# Designing a minibinder against a bacterial PH domain protein

An exposed strand poses a double chemical problem. Its backbone amides and carbonyls need hydrogen-bond partners in the right register, while its nonpolar side chains need shelter from water. The target here, a PH domain-containing protein from Pseudomonadota, presented such a strand, rich in isoleucine and flanked by loops and helices.

Target sequence: MSNKFDTFIKSQSHNTSTESSTHLTIEQEKELWINKLAELYSLVNKSLEDYVNSGDVRITRSPVTLHEEQIGSYRVDQLEILIGRQVVRLKPIGTFLIGARGRVDMVGPRGSVRFVIVPPASQKPTIEITISTVGEVTKPKPEPKHVPPEEWVWKISTLPPRIMYVDLNSESFQDALIGVVNGDS

Starting binder, 70 residues: NPPSKLIKIKIYLEPFTLTYIIDENNVSDEEFDEIMKVLEKLRELFRGDSTQRRQVERAMRFLEDLKARQ

A model of the two together, with the target as the first chain:
């Protein structure tokens, strides 16, 4: 799966520049993403531990291949959560995204939510657009503060049109899981 | 007549920053379409956040006004 907008942005070259705010190589970005996936899956297992032990829930992993233009093809695990007859799937999407350093979609029978890797203080996606004249001295507008890639964290993202980030923990994960199975919260 | 000013449009959308430099008096159809495509997608992305959406719409109007003055 690819983000058409991300591809469009990165292909712009005429009188444009696209700058990453990170110093990581492509391989370092991939490794960070894979480590973040492991962190998310550890939280999932911890959040459901008692129910897996009781036999009420079963969690399985299966390999999937992701294709991202910057990395190529690579394998990661997808999770499947079985609760009675209900099936919920956590589907990794990728790391080279606009607005996040990674995304996993949790898809249930009656809904879906997104997990995204965003700066820890972030509560919603934001944009800043400035228009200025080249060569004129203007009061510098502070650039957004750089948050090192390692400090970005998993959060729950609501779906459009009003995207909000919710802190991810065992309780909020369980609430999101109920939501994708039951279809409302 | 003073020389044409170069206009810088800078879009901060972590982890990326987009920068466009255009001539205020000579915005080509290709440049206009390219930038407007990005802004239209951003408007859709932020359709539920009026503060962010209005930033995008202001930039769209600015570019439209420049193009119309040619």

All structures and binding effects described here were computed estimates, which only experiments could confirm.

The starting binder paired its first strand with the target's Glu128 to Val134 segment and laid two helices over the neighbouring isoleucines. Each mutant was built on the baseline, the best design so far, and compared with it. Residues belong to the binder unless assigned to the target.

## Glu14Pro and Thr17Tyr

Glu14, in a loop, made a backbone hydrogen bond to target Gly99 and packed against target Trp152. Thr17, on the second strand, only grazed the target. The pair was predicted to be a probably neutral change. Pro14 kept the hydrogen bond but lost the tryptophan contact, and Tyr17 remained peripheral, suggesting that this pose depended little on either side chain.

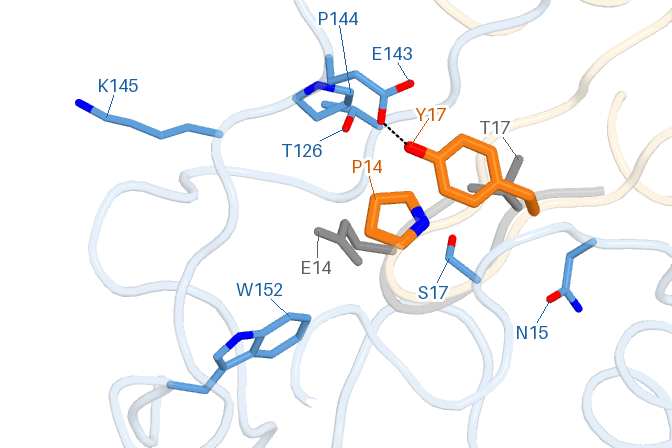
Glu14Pro and Thr17Tyr near target Ser17, Pro144 and Trp152, with old side chains gray, new ones orange and target residues blue. Each close-up shows one of several predicted models, with close polar atoms joined by dashes; only those that persist from model to model count as bonds in the text.

## Ile11Val and Phe16Leu

On the first strand, Ile11 touched target Ile127 and Ile129; on the second, Phe16 touched target Thr18 and Ile98. Predicted engagement persisted essentially unchanged. Both smaller residues kept their isoleucine partners, which probably mattered more than the lost threonine contact.

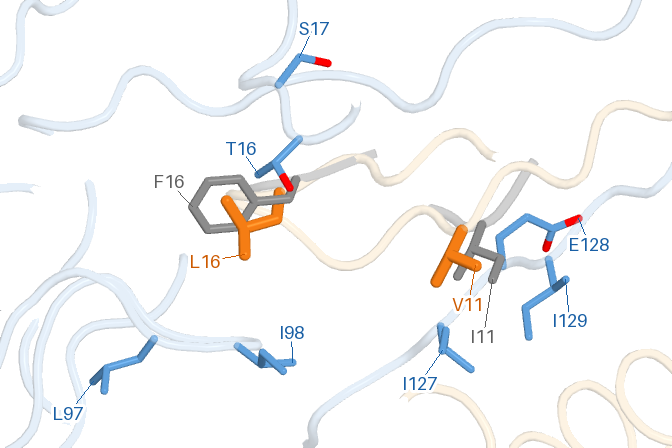
Ile11Val and Phe16Leu with target Ile98, Ile127 and Ile129.

## Lys10Arg, Leu13Phe, Asp49Asn and Gln52Ser

Lys10 and the loop residue Asp49 formed salt bridges with target Glu143 and Lys124, respectively. Leu13 touched target Ile98, and Gln52, in the second helix, packed on target Thr126 and Ile127. This sequence was predicted to bind more loosely. Both salt bridges and the packing at position 52 disappeared, losses that Phe13's wider hydrophobic reach apparently could not repay.

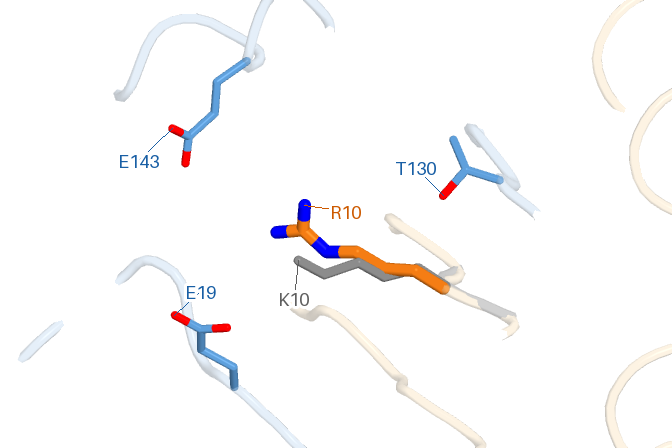
Lys10Arg with target Glu19, Thr130 and Glu143.

## Leu6Phe, Glu14Arg, Glu34Leu and Phe46Met

Leu6 paired with and packed on target Val134, and Glu14 met target Gly99 and Trp152. In the first helix, Glu34 skimmed target Gln12, while Phe46 covered target Pro125 to Ile127. The prediction was a probably worse binder. Most contacts survived and Leu34 gained packing on target Phe8 and Gln12. Ile11 lost target Ile127, but the contacts offered no clear explanation.

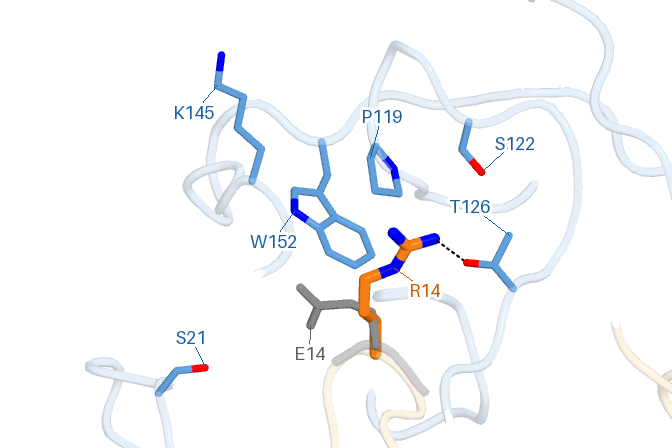
Glu14Arg with target Ser21, Lys145 and Trp152.

## Lys8Glu and Tyr20Phe

Lys8 made a backbone hydrogen bond to target Ser132 and packed on target Val134, while Tyr20 brushed target Asn15. Modelled engagement held steady. Glu8 lost the packing but kept the hydrogen bond, which needs no particular side-chain charge, and Phe20 settled against target Thr16.

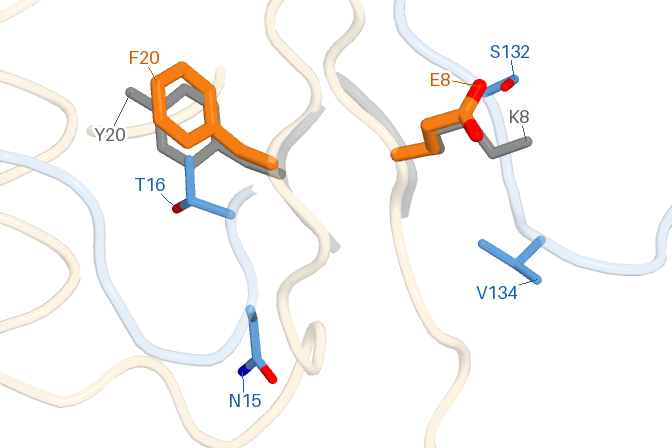
Lys8Glu and Tyr20Phe with target Asn15, Thr16, Ser132 and Val134.

## Leu6Val, Leu39Ser, Asp49Asn and Phe62His

Leu6 lay on target Val134, Leu39 grazed target Ile129, Asp49 paired with target Lys124, and Phe62 covered target Ile131. The sequence was predicted to bind far more loosely. No reliable bound arrangement emerged. Making two hydrophobic helix positions polar could have disturbed the fold or the interface, but no single substitution could be blamed.

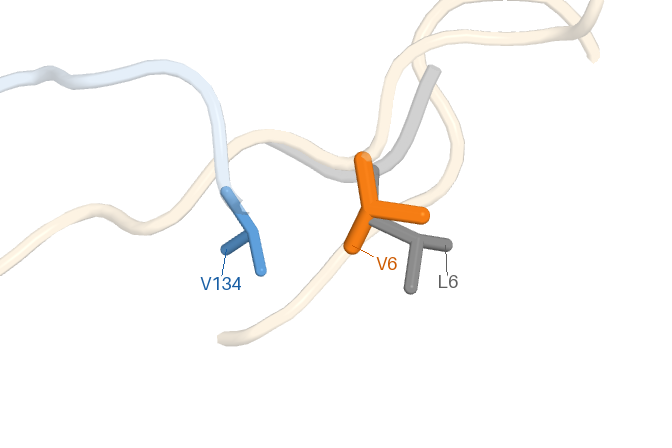
Leu6Val beside target Val134.

## Leu6Phe, Leu13Asn, Gly48Asn and Gln52Lys

Leu6 and Leu13 packed on target Val134 and Ile98, respectively. Gly48 hydrogen-bonded to target Pro161 and Arg162, and Gln52 to the backbone of target Ile127. This was probably a far worse binder, according to the prediction. The complex could not be modelled with confidence, so lost hydrophobic cover and a strained loop at the former glycine remained only possible causes.

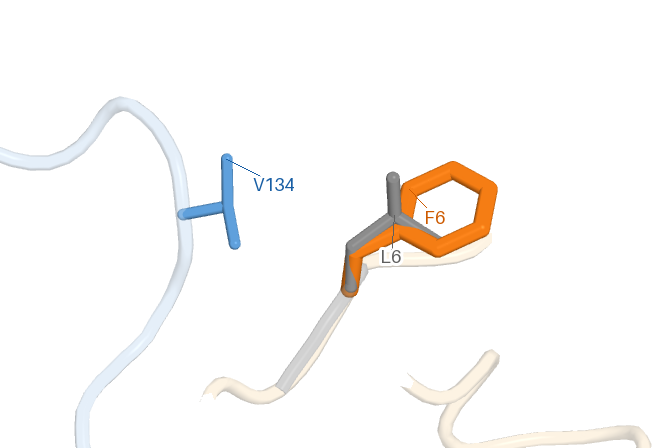
Leu6Phe beside target Val134, with the mutant laid onto the baseline's pose.

## Glu31Lys and Lys41Leu

In the first helix, Glu31 scarcely reached target His14, and Lys41 had no stable partner. Computed engagement stayed about the same. Lys31 made no lasting contact, while Leu41 packed on target Phe5 and Phe8. Gly48's hydrogen bond to target Arg162 was lost, perhaps offsetting that gain.

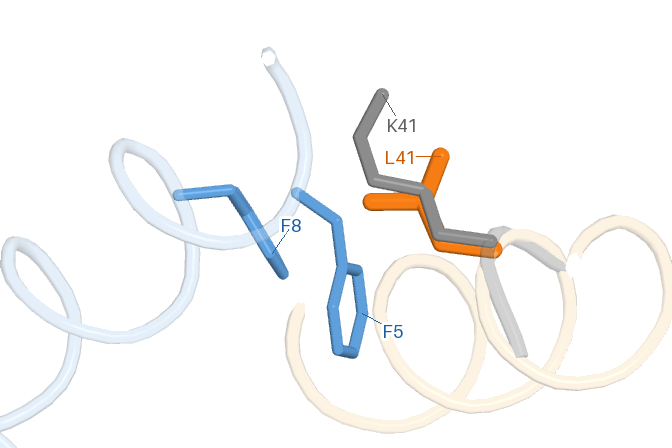
Lys41Leu with target Phe5 and Phe8.

## Lys41Leu and Arg47Gln

Lys41 had no stable partner, and the loop residue Arg47 rested on target Pro161. This sequence was expected to bind with much the same tightness. Leu41 again reached target Phe8, while Gln47 let go of the proline. In neither mutant did the added leucine contact bring a net predicted benefit.

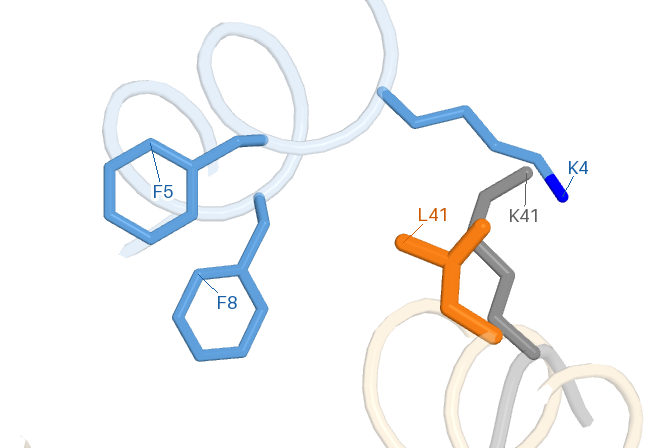
Lys41Leu with target Lys4, Phe5 and Phe8.

## Tyr12Lys, Tyr20Phe, Glu34Lys and Leu42Phe

Tyr12 paired with the backbone of target Glu128 and packed on target Glu128, Glu143 and Pro144. Tyr20 and Glu34 made glancing contacts, and Leu42, in the first helix, touched target Ile127. The prediction marked a probably better binder, which became the baseline.

Phe42 reached target Phe5 and Ile9 as well as Ile127. Lys12 kept the backbone pairing and put a positive charge near the target's glutamates. Lys34 hydrogen-bonded to the backbone of target Gln12, and Phe20 packed on target Thr16. Fuller hydrophobic packing and better charge matching were plausible reasons, though no substitution was tested alone.

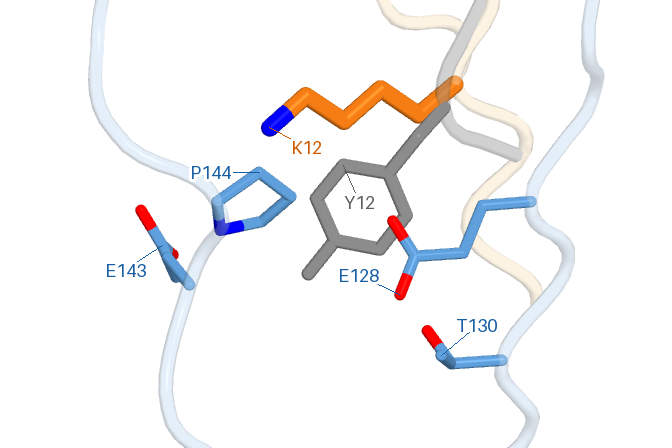
Tyr12Lys with target Glu128, Thr130, Glu143 and Pro144.

## Thr17Ile and Asp49His

In the new baseline, Thr17 made a backbone hydrogen bond to target Glu19, and Asp49 still paired with target Lys124. Predicted engagement waned. His49 spread across target Lys124, Pro125, Arg162 and Ile163, but the salt bridge and the Glu19 bond were gone. Broader packing apparently failed to replace these polar interactions.

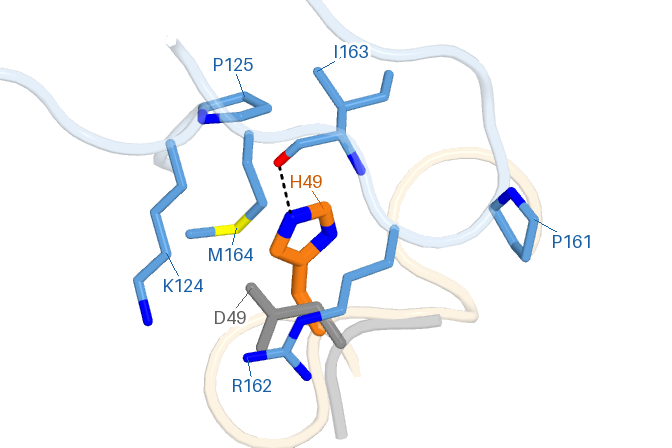
Asp49His with target Lys124, Pro125, Arg162 and Ile163.

## Lys10Ala and Lys37Phe

Lys10 now held only a backbone hydrogen bond to target Thr130, and Lys37, in the first helix, leaned on target Phe8. The sequence was predicted to bind about as tightly as the baseline. Both contacts survived, suggesting that position 10 now contributed mainly through its backbone.

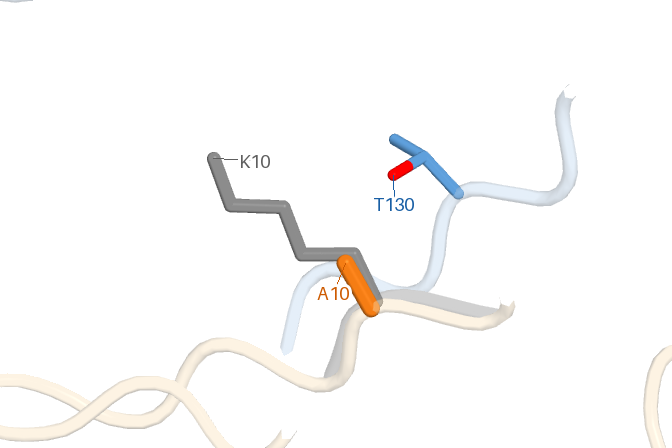
Lys10Ala beside target Thr130.

## Lys34Leu, Phe46Met, Arg47Ile and Asp49Ala

Lys34 hydrogen-bonded to target Gln12, Phe46 covered target Pro125 and Ile127, Arg47 touched target Pro161, and Asp49 paired with target Lys124. The predicted result was probably a far worse binder. All four positions still packed against the target, but leucine and alanine could not supply the hydrogen bond or the salt bridge, a likely part of the cost.

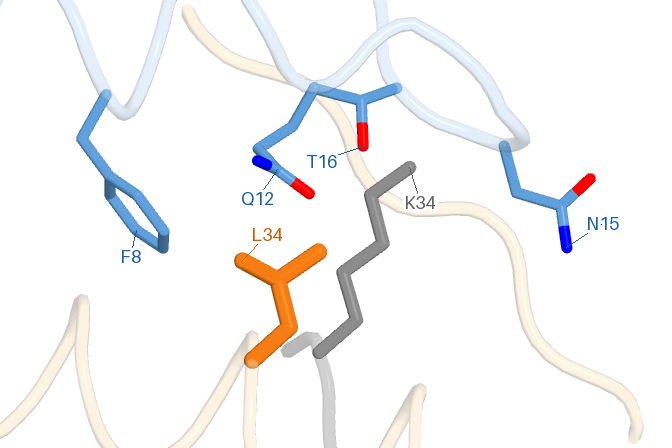
Lys34Leu with target Phe8, Gln12, Asn15 and Thr16.

## Thr19Leu and Phe20Asn

On the second strand, Thr19 paired with the backbone of target Ser17, and Phe20 touched target Thr16. Engagement was predicted to persist at about the same level. Both interactions disappeared, suggesting that this end of the strand carried little of the interface.

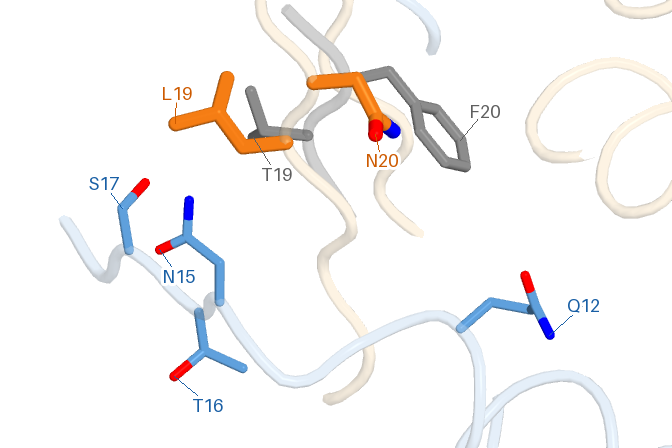
Thr19Leu and Phe20Asn with target Asn15, Thr16 and Ser17.

## Glu14Pro and Thr17Tyr on the revised baseline

Glu14 now only skirted target Gly99 and Trp152, while Thr17 paired with target Glu19. This sequence was predicted to bind more tightly and became the baseline. Tyr17 packed on target Glu19 and made a backbone hydrogen bond to target Ser13, although backbone bonds to target Ser17 and Ser21 were lost. Pro14 made little contact but may have stiffened the loop. The same pair had been neutral earlier, so its value evidently depended on the surrounding sequence.

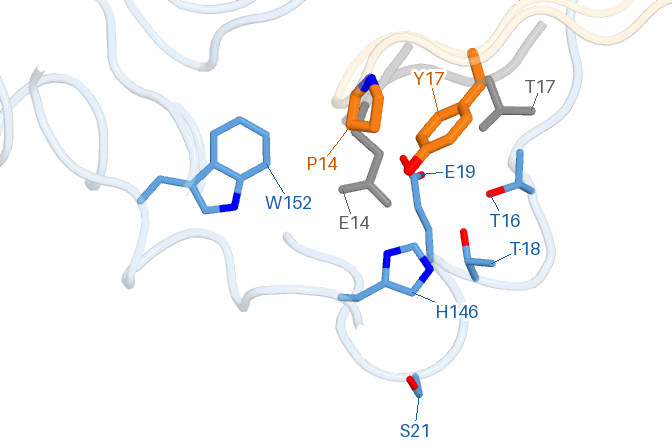
Glu14Pro and Thr17Tyr with target Thr18, Glu19, Ser21 and Trp152.

## Lys8Tyr, Pro14Gln, Leu18Val and Phe42Ile

Lys8 met target Ser132 and Val134, Pro14 and Leu18 made light contacts, and Phe42 now spanned target Ile98 and Ile127. The prediction indicated a probably much worse binder. No trustworthy pose was found. Removing the ring at 42 and the proline's rigidity might both have contributed.

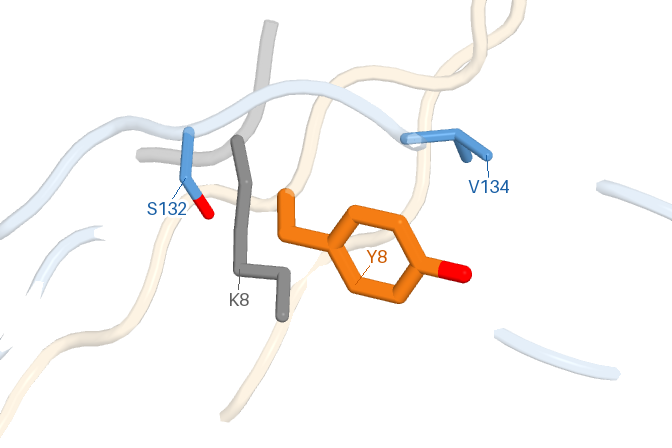
Lys8Tyr with target Ser132 and Val134.

## Lys10Glu, Lys34Leu, Phe42Tyr and Arg58Glu

Lys10 paired with target Thr130 and Phe42 packed on target Ile98 and Ile127, while Lys34 and Arg58 had no lasting partners in this baseline. Modelled engagement weakened. The substituted positions kept their contacts, but Leu13 lost its backbone bond to target Gly99. Added negative charge near the target's glutamates, or a hydroxyl among its isoleucines, could have been unfavourable.

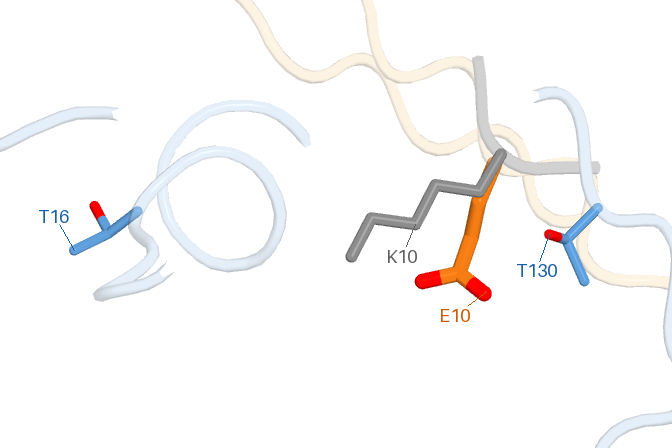
Lys10Glu with target Thr16 and Thr130.

## Leu6Trp, Pro15Met, Phe16Leu and Gln55Leu

Leu6 lay on target Val134, Pro15 nestled among target Gly99 to Arg101 and Trp152, and Phe16 touched target Lys10 and Ile98. Gln55, in the second helix, hydrogen-bonded to the backbone of target Ile127 and Ile129. The sequence was predicted to bind far more loosely. Trp6 and Leu16 stayed in contact, but Met15 retained only target Arg101, and Leu55 could not form the hydrogen bonds. Those losses were the likeliest causes, since Phe16Leu had been tolerated earlier.

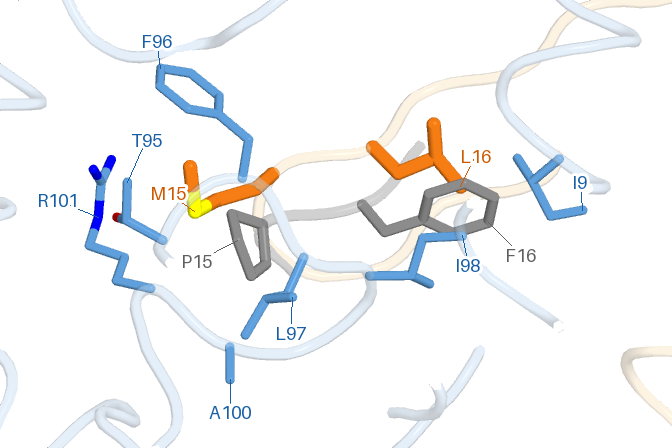
Pro15Met and Phe16Leu with target Ile9, Ile98, Ala100 and Arg101.

## What the target asked of a binder

The best design combined Tyr12Lys, Glu14Pro, Thr17Tyr, Tyr20Phe, Glu34Lys and Leu42Phe. It was predicted to bind far better than the start, with a confidently modelled interface.

Final sequence: NPPSKLIKIKIKLPPFYLTFIIDENNVSDEEFDKIMKVLEKFRELFRGDSTQRRQVERAMRFLEDLKARQ

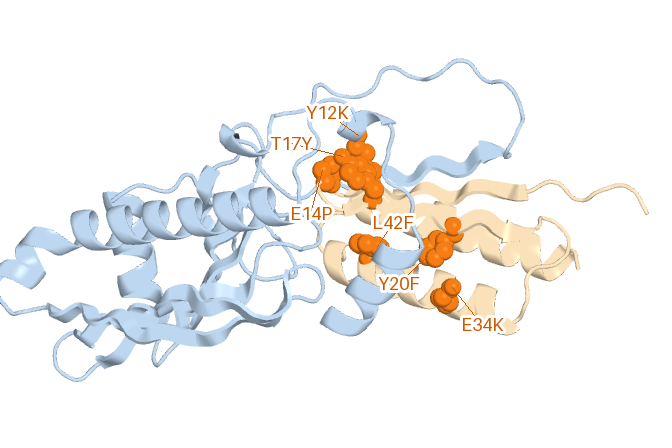
The final complex, with the target pale blue, the binder pale orange and side chains that differ from the start as orange spheres.

The predictions favored a strand that paired through positions 6, 8, 10 and 12 with target Val134, Ser132, Thr130 and Glu128. They also favored hydrophobic cover for target Ile98, Ile127, Ile129 and Ile131, supplied by aliphatic residues at 9, 11, 13 and 56 and phenylalanines at 42, 46 and 62. Prolines at 14 and 15, followed by Phe16 and Tyr17, suited the turn into the second strand.

Around this core, the favored design placed Lys12 against target Glu143 and Asp49 against target Lys124, kept Gly48 beside target Pro161, and used Gln52 and Gln55 to hydrogen-bond to the target's backbone. Positions 19, 20, 31, 37 and 41 appeared tolerant.

Every mutant that replaced Leu6, Leu13, Phe46, Asp49 or Gln52, or put leucine at 34, was predicted to be worse, though always alongside other substitutions. The predictions therefore argued against making the hydrophobic core polar, and against trading salt bridges or hydrogen bonds for extra nonpolar contact.